# Designing a minibinder for a phage Gp6 domain protein

The target is a Gp6 domain containing protein from an uncultured Caudovirales phage.

Target sequence: MPNIVTASELRAVLGVSVSLYPDPYLESMIDSAEGVILPMLTAYQAAVVAVSAQNSIAYYATIRPNYFVPGQSVVITGCGAFDGTVTVTDDRVTAFSFTSATAEPDSDYIIPIIPAGIAVLDGSSAADLYQGVQPVKNAILVVSVEIFQSITAPGNTSQNIDFVPTPFVLGRSLQNRVIGLLSPFLDVESICQ

Starting binder sequence: GSGDDDSDDGIARIAREVYEALKQEASDFDADGLKRAFAAIAGGMFKLRDRLRFYEALIEIIEDDDDVEEYRDELIEFAEEQIEEVEEEMRRSQ

Predicted starting complex, target first:
Amino acid sequence: MPNIVTASELRAVLGVSVSLYPDPYLESMIDSAEGVILPMLTAYQAAVVAVSAQNSIAYYATIRPNYFVPGQSVVITGCGAFDGTVTVTDDRVTAFSFTSATAEPDSDYIIPIIPAGIAVLDGSSAADLYQGVQPVKNAILVVSVEIFQSITAPGNTSQNIDFVPTPFVLGRSLQNRVIGLLSPFLDVESICQ
Amino acid sequence: GSGDDDSDDGIARIAREVYEALKQEASDFDADGLKRAFAAIAGGMFKLRDRLRFYEALIEIIEDDDDVEEYRDELIEFAEEQIEEVEEEMRRSQ
């Protein structure tokens, strides 16, 4: 089942009829596209490499963009006394940091977390994090359209081959479009091999 | 406990620990990823003097690390830029 893009949204982009391409067919293509796109996104899980506490506020440094926003519930593991479910405050929330209330006493220094801890949106799925985030929806739609075209491309064996790339292999042009749409949410190192 | 010889330069110790951990986490890490991680960690340091010492310590570590030779100058330039920004902030705070 698609989590972010609906068959209706993909149908609107493709301009195809329900009778020729029922919703289950389009949904399977969206599922494939989401399966390619969502694992590339780091924003719903972030490695915590350092913490500190001051004035009953915990600060968490992440090595990848976290994309948490104030008011979200986040589950912290691997950070010792800072572990637990916390609510992100509206202070010092950036791509690589966030804060929560804490009962911990003030730290003399920032505390490195080695090996890194993990911060994950509580109850999160890709849909909970990225539902309504238009660049993510657009990237999923772009890949869905490419999958649709690869499956339905007419095979004219005299002029063209049934060479449309499989949905599991992003061509360089498609990969560049995806990177362009998703750059705020990507770990560039993990996709720019 | 109290009385450890290394407790007085806790920022330098933290810089070493963080730097080595980041290298382990990012075997394919580029310079931009390291810069962003350093800035995020420095952002957790409320005292500007601690941020200054952190970047100074990072420069010392990076100068001696053959593993980052390809990016050494870029990383040091970044840390020097951060030091300048911290020093400017310290002047404005007076």

All structures and binding outcomes here are predictions from modelled complexes, not measurements.

Candidate 1. The starting binder, our first parent sequence, takes three substitutions: arginine 36 to serine, alanine 37 to glutamine and phenylalanine 46 to leucine. Arg36 rests against target Phe96, Ala37 grazes target Ile63, and Phe46 lies against target Gln54. Predicted binding is weaker than for the parent sequence. The variant has no reliable placement on the target, so contacts cannot show which substitution is responsible, and none is kept.

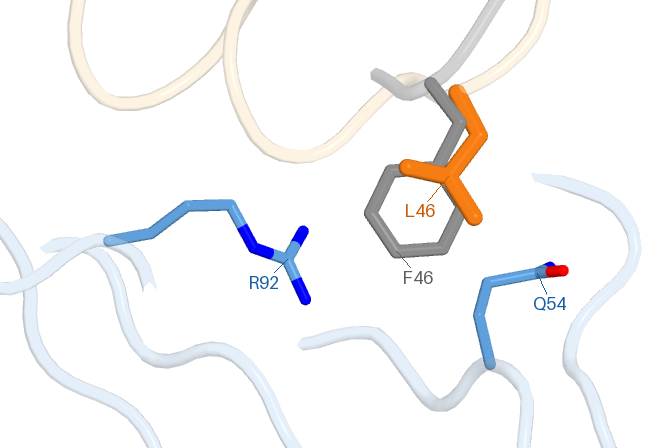
Binder phenylalanine 46 to leucine, with the old side chain gray, the new one orange, and target Gln54 and Arg92 blue. Each close-up shows one of several predicted models, with close polar atoms joined by dashes; the description keeps to bonds found in a majority of the models.

Candidate 2. In the binder's second helix, we change glycine 33 to leucine and arginine 36 to glutamine. Gly33 has no lasting contact, while Arg36 meets target Phe96. Our model suggests that the pair greatly enhances recognition of the target, and this becomes the parent sequence. Both Leu33 and Gln36 lie against target Phe96. Leucine probably helps bury that aromatic ring as glycine cannot, although the two substitutions share the credit.

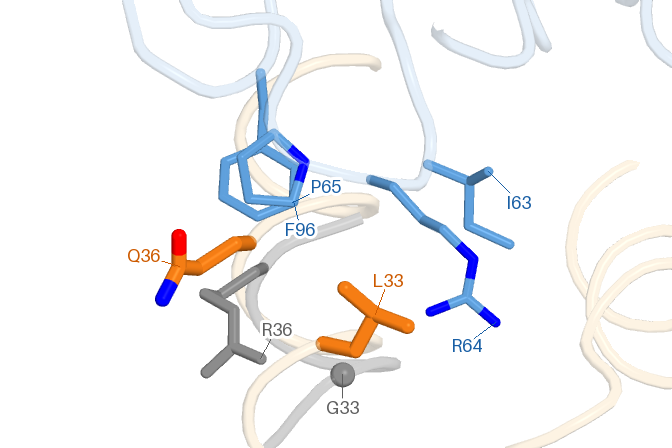
Binder glycine 33 to leucine and arginine 36 to glutamine, with target Ile63, Arg64, Pro65 and Phe96.

Candidate 3. Next come serine 2 to histidine, alanine 37 to serine and phenylalanine 46 to methionine. Ser2 has no regular partner, Ala37 now sits against target Ile63, and Phe46 meets target Gln54. The model says these substitutions weaken the interface severely. His2 stays free, Ser37 hydrogen bonds to the backbone of target Ile63, and Met46 still reaches target Gln54. Binder Leu33 and Ile41 even gain contacts with target Ile63 and Ile110, respectively. These contacts do not explain the decline, though losing the rigid ring at position 46 may contribute.

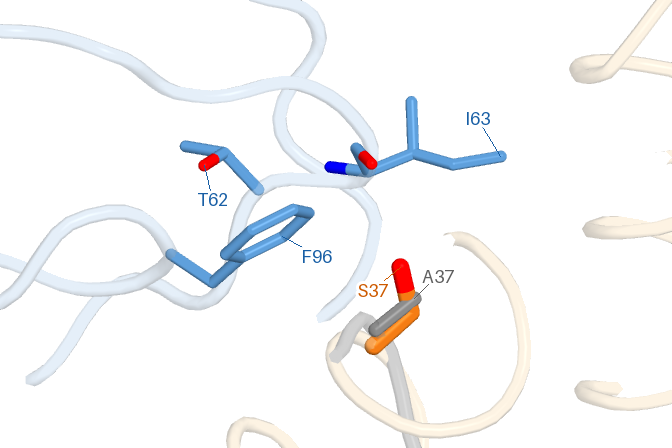
Binder alanine 37 to serine, with target Thr62, Ile63 and Phe96.

Candidate 4. We change isoleucine 14 to leucine in the first helix and serine 27 to alanine in the following loop. Ile14 contacts target Tyr109 and Pro112, and Ser27 brushes target Arg64. In this mutant, predicted binding is diminished. Leu14 trades target Tyr109 for Ile110, and Ala27 makes no stable contact. Binder Ile11, Val18 and Ile41 also lose target Tyr109, Pro112 and Ala50, respectively. Leucine is as large as isoleucine but branches differently, which suggests that shape matters along this target loop.

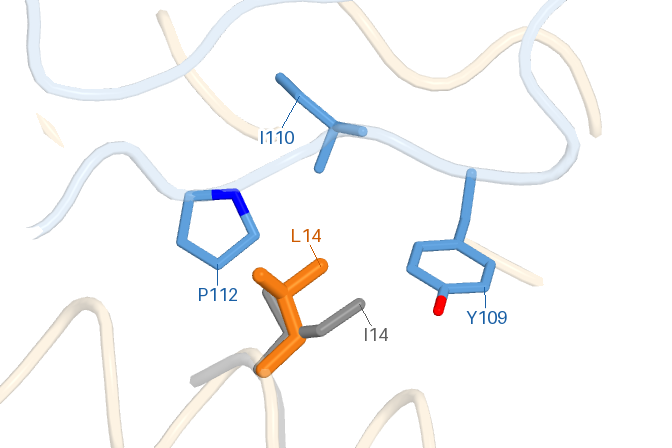
Binder isoleucine 14 to leucine, with target Tyr109, Ile110 and Pro112.

Candidate 5. The substitutions are glutamate 25 to tyrosine, alanine 26 to valine and leucine 33 to glutamate. Glu25 contacts target Ala116, Ala26 skims target Ile63, and Leu33 covers target Phe96. Given these changes, the variant is expected to roughly equal the parent sequence in binding, and it is not adopted. Tyr25 meets target Val49, Ile63 and Ala116 and hydrogen bonds to the Ala116 backbone. Val26 still skims target Ile63, while Glu33 only grazes target Arg64 and Phe96. A gain at position 25 may offset a loss at 33.

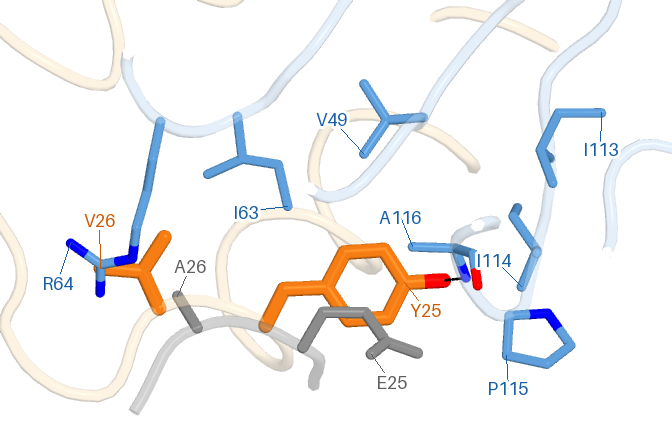
Binder glutamate 25 to tyrosine and alanine 26 to valine, with target Val49, Ile63 and Ala116.

Candidate 6. Here we change aspartate 28 to methionine, glutamine 36 to aspartate and alanine 40 to leucine. Asp28 has no lasting contact, Gln36 and Ala40 lie against target Phe96, and the Ala40 backbone hydrogen bonds to target Tyr59. Computed binding strength seems far lower than for the parent sequence. No dependable complex emerges. Leucine may be too large where the helix approaches so closely, and aspartate may suit an aromatic neighbor poorly.

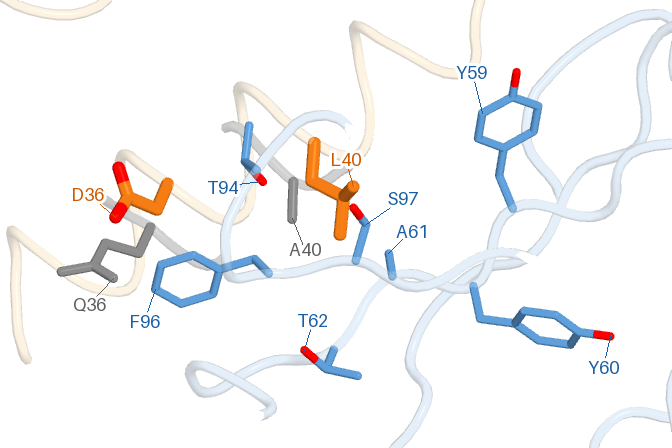
Binder alanine 40 to leucine and glutamine 36 to aspartate, with target Tyr59, Ala61 and Phe96.

Candidate 7. This variant combines serine 7 to aspartate, alanine 26 to leucine and alanine 37 to serine. Ser7 has no regular partner, Ala26 just reaches target Ile63, and Ala37 rests against it. Our model suggests that the combination enhances recognition, making it the new parent sequence. Leu26 settles against target Ile63, and binder Ile41 gains target Ile110. Asp7 stays free, while Ser37 lightly touches target Thr62, Ile63 and Phe96. Leucine's longer hydrophobic reach is a plausible contributor, though it is not tested alone.

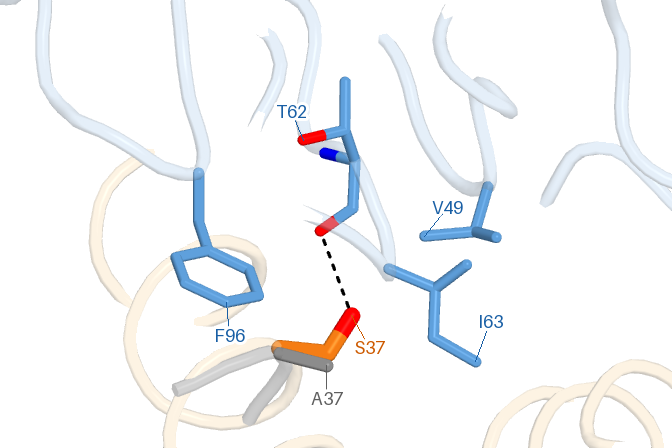
Binder alanine 37 to serine, with target Val49, Thr62, Ile63 and Phe96.

Candidate 8. We change glutamate 17 to arginine, alanine 21 to asparagine and aspartate 50 to serine. Glu17 grazes target Pro112 and Ile114, Ala21 contacts target Ile114, and Asp50 brushes target Tyr109. The model says the interface is about as strong as before, so the parent sequence stays. Arg17 and Asn21 both meet target Ile114, Asn21 hydrogen bonds to the target Ile113 backbone, and Ser50 is free. Binder Asp7 gains a hydrogen bond to target Tyr109, while binder Glu25 loses target Ile63. The new bonds may add little because they replace bonds to water.

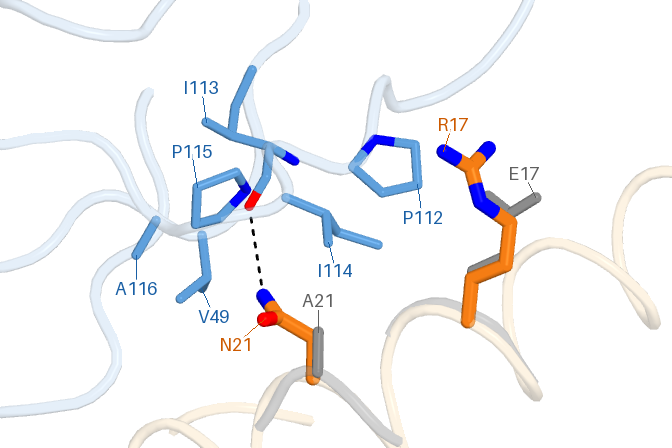
Binder alanine 21 to asparagine and glutamate 17 to arginine, with target Pro112, Ile113 and Ile114.

Candidate 9. The substitutions are glutamate 17 to arginine, glutamine 36 to arginine and, in the third helix, arginine 51 to glutamate. Glu17 skims target Pro112 and Ile114, Gln36 meets target Phe96, and Arg51 has no stable target contact. For this mutant, modelled binding is sharply diminished. Its placement is uncertain, leaving the cause open. Earlier designs dock with arginine at 17 or 36, so the combination, or the charge reversal at 51, may be responsible.

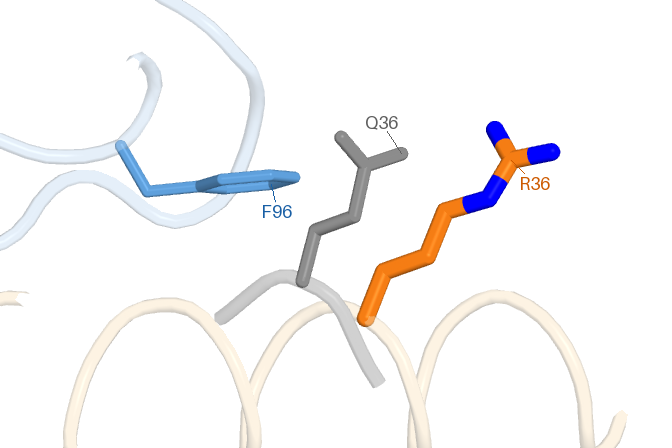
Binder glutamine 36 to arginine, with target Phe96.

Candidate 10. We combine glutamine 36 to arginine, glycine 44 to lysine and phenylalanine 46 to aspartate. Gln36 contacts target Phe96, the Gly44 backbone hydrogen bonds to target Ser52, and Phe46 contacts target Gln54. Given these substitutions, the variant is expected to fall far short of the parent sequence in binding. The model cannot place it reliably. Lysine may crowd the target strand that glycine approaches, while aspartate replaces a broad ring with a small charged group.

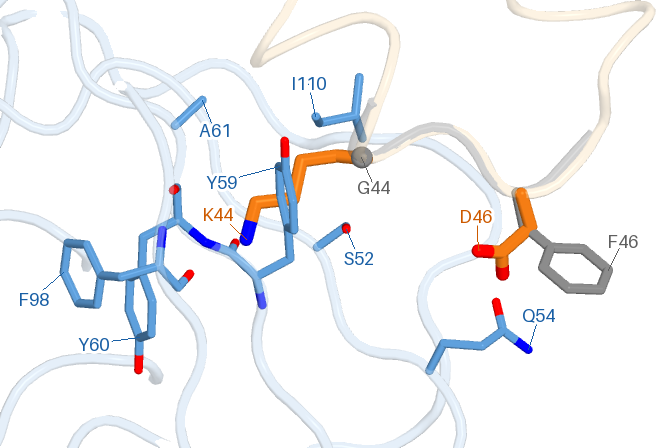
Binder glycine 44 to lysine and phenylalanine 46 to aspartate, overlaid on the parent's pose, with target Ser52, Gln54 and Tyr59.

Candidate 11. Two binder loop residues change: leucine 26 to isoleucine and phenylalanine 46 to leucine. Their partners are target Ile63 and Gln54, respectively. Predicted binding strength is much lower than for the parent sequence. Both new residues keep those partners, so contacts alone offer no explanation. Candidates 1, 3 and 10 also remove Phe46, which casts suspicion on that change, although altered branching at 26 could matter too.

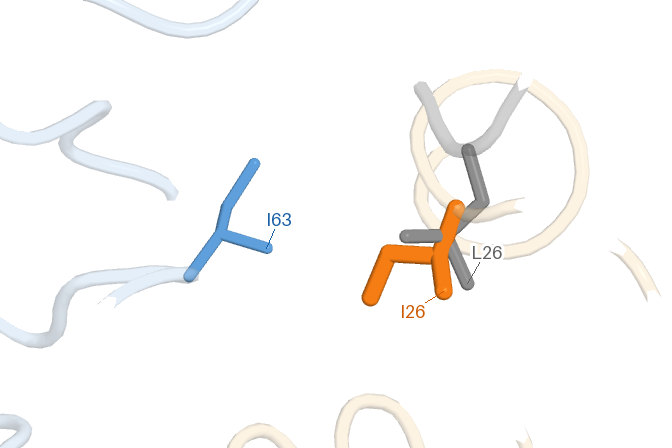
Binder leucine 26 to isoleucine beside target Ile63, with the parent overlaid on the variant's pose.

Candidate 12. Now we change isoleucine 11 to threonine, phenylalanine 46 to tyrosine and aspartate 50 to proline. Ile11 lies against target Tyr109, which Asp50 grazes, and Phe46 meets target Gln54. Our model suggests that this set hinders recognition. Tyr46 keeps its partner, but Thr11 scarcely reaches target Tyr109 and Pro50 has no lasting contact. Reduced hydrophobic cover on that target ring is one possible cause, and proline may also disturb the binder's third helix.

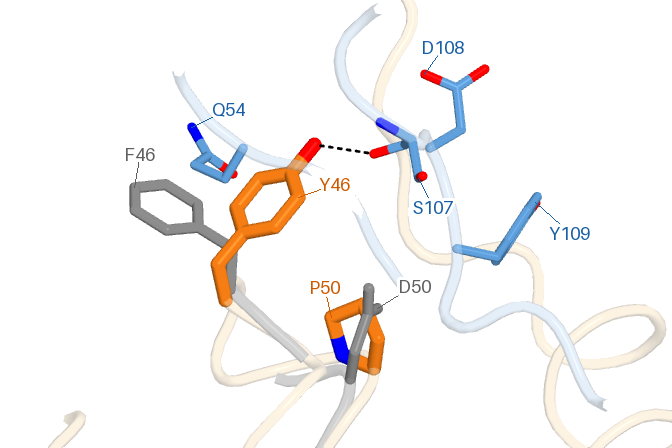
Binder phenylalanine 46 to tyrosine and aspartate 50 to proline, with target Gln54 and Tyr109.

Candidate 13. The substitutions are aspartate 6 to glutamate, glycine 10 to isoleucine and glycine 43 to aspartate. Asp6 and Gly10 lack regular partners, and Gly43 brushes target Tyr59 and Arg92. The model says these changes strengthen the interface, and all three enter the parent sequence. Ile10 now rests against target Tyr109, Glu6 remains free, and Asp43 only grazes target Tyr59. The added hydrophobic contact probably helps, and replacing flexible glycines may steady both helices, but these effects cannot be separated.

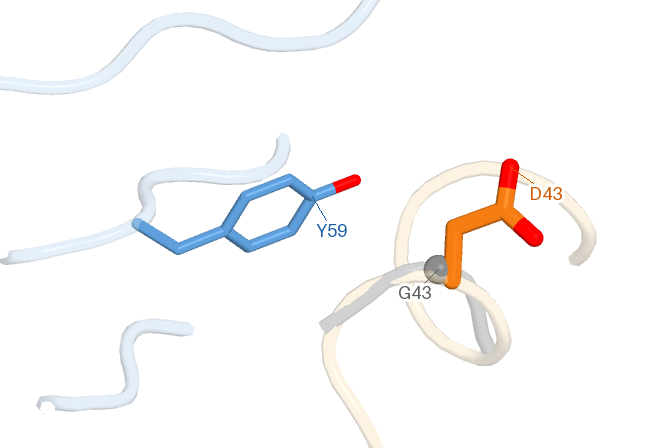
Binder glycine 43 to aspartate, with target Tyr59.

Candidate 14. Along the second helix, we change serine 37 to arginine, isoleucine 41 to phenylalanine and glycine 44 to methionine. In the current parent, Ser37 hydrogen bonds to the target Thr62 backbone and contacts target Ile63. Ile41 meets target Val49, Ala50 and Ile110, and the Gly44 backbone bonds to target Ser52. This mutant's predicted binding is greatly diminished. No trustworthy arrangement is found, perhaps because three larger side chains hold the helix away from the target's strands.

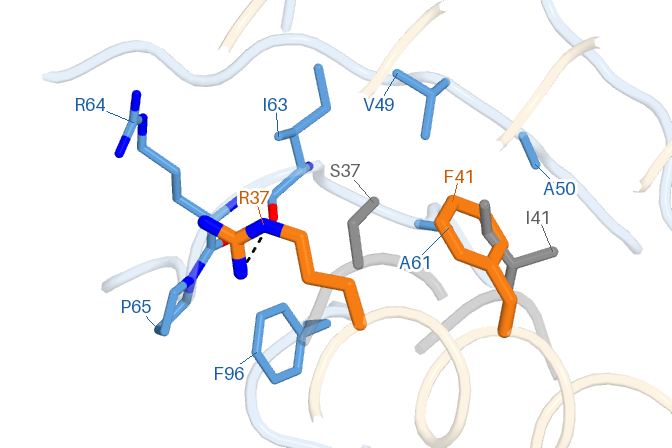
Binder isoleucine 41 to phenylalanine and serine 37 to arginine, with target Val49, Ala50, Ile63 and Phe96.

Candidate 15. This variant carries serine 2 to histidine, valine 18 to isoleucine and aspartate 30 to glutamate. Of the three, only Val18 has a consistent partner, target Pro112. Given these changes, it is expected to bind about as well as the parent sequence, which is retained. Ile18 keeps target Pro112, Glu30 brushes target Arg64, and His2 stays free. Position 18 apparently accommodates an extra carbon without obvious benefit.

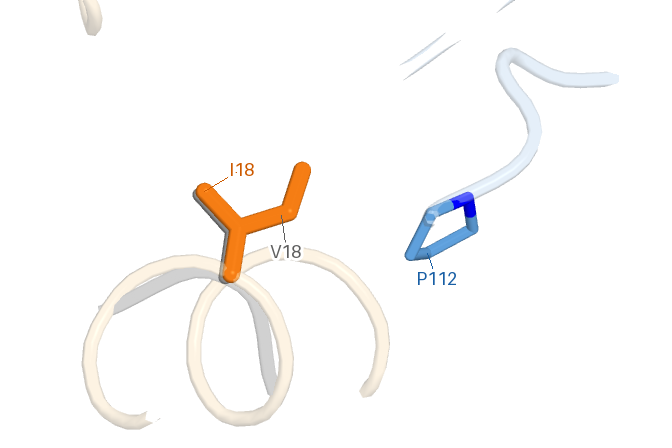
Binder valine 18 to isoleucine, with target Pro112.

Candidate 16. We change isoleucine 11 to leucine, leucine 22 to glutamate and leucine 26 to tyrosine. Ile11 contacts target Tyr109, both leucines contact target Ile63, and Leu22 also meets target Val49. Modelled binding strength seems far lower than for the parent sequence. The binder shifts, leaving Leu11 grazing target Tyr109 and Ile110, Glu22 grazing target Ile63 and Arg64, and Tyr26 without a partner. Binder Val18, Ala21 and Glu25 lose target Pro112, Ile114 and Ile63, respectively. Placing a charge in a hydrophobic patch is a likely contributor.

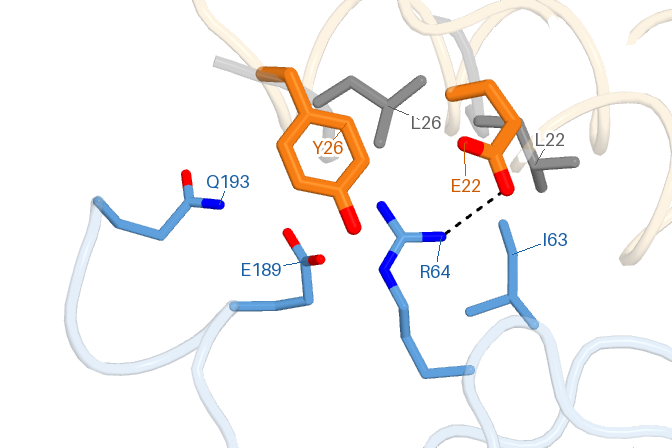
Binder leucine 22 to glutamate and leucine 26 to tyrosine near target Ile63 and Arg64, with the parent overlaid on the variant's pose.

Candidate 17. The substitutions are valine 18 to isoleucine, aspartate 43 to phenylalanine and methionine 45 to tyrosine. Val18 meets target Pro112, Asp43 skims target Tyr59, and Met45 contacts target Ile110. Our model suggests that they strongly hinder recognition. Ile18 keeps its partner, Phe43 reaches target Val93, and Tyr45 spreads across target Ser52, Tyr59, Ala61 and Ile110. The binder moves and picks up other contacts, but its Ala21 leaves target Ile114, and its Ser37 and Ala40 lose their hydrogen bonds to target Thr62 and Tyr59. The new rings may pull it out of a better overall fit.

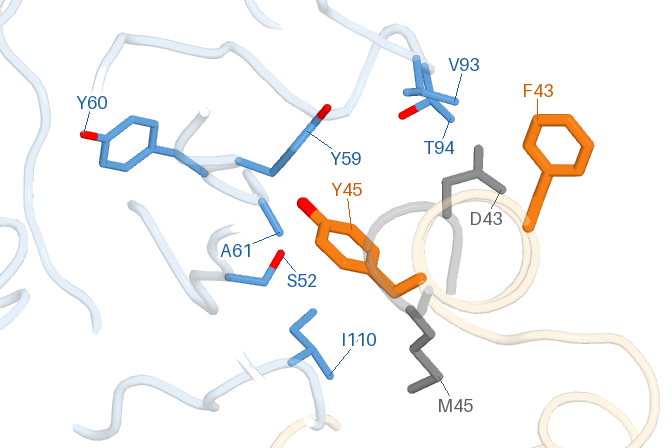
Binder methionine 45 to tyrosine and aspartate 43 to phenylalanine, with target Ser52, Tyr59, Val93 and Ile110.

The best design overall is candidate 13, which also inherits the substitutions of candidates 2 and 7. It has a confidently modelled interface and is predicted to bind far better than the starting binder.

Final binder sequence: GSGDDEDDDIIARIAREVYEALKQELSDFDADLLKQSFAAIADGMFKLRDRLRFYEALIEIIEDDDDVEEYRDELIEFAEEQIEEVEEEMRRSQ

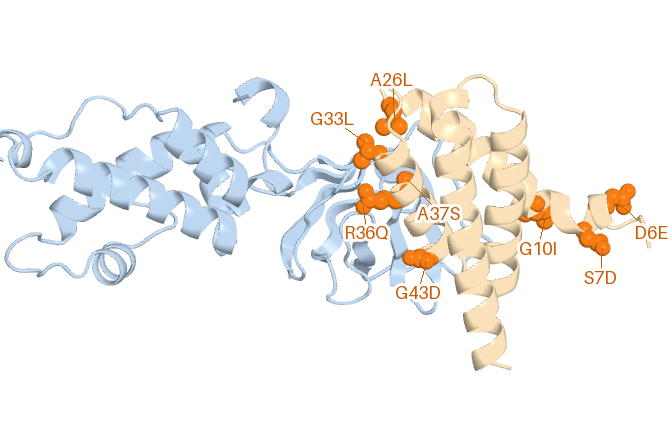
The final complex, with the target pale blue, the binder pale orange, and side chains that differ from the start as orange spheres.

The predictions favor aliphatic side chains against the target's hydrophobic loop residues. Binder Ile10, Ile11 and Ile14 gather at target Tyr109, binder Val18 and Ala21 meet target Pro112 and Ile114, and binder Leu22 and Leu26 cover target Ile63 with help from binder Glu25. Binder Leu33, Gln36 and Ala40 border target Phe96. Each predicted improvement includes a glycine or alanine becoming leucine or isoleucine beside these loops, always alongside other substitutions.

Against the target's strands, the predictions favor small binder residues, with Ser37, Ala40 and Gly44 hydrogen bonding to target Thr62, Tyr59 and Ser52. Nearby, they favor hydrophobic binder Ile41 and Met45 at target Ile110, and binder Phe46 at target Gln54. Every candidate replacing Phe46 is predicted to bind less well, though none changes it alone. The predictions also argue against bulk at binder positions 37, 40, 41 and 44, paired aromatic rings at 43 and 45, a negative charge at 22, and treating leucine and isoleucine as interchangeable at 11, 14 or 26.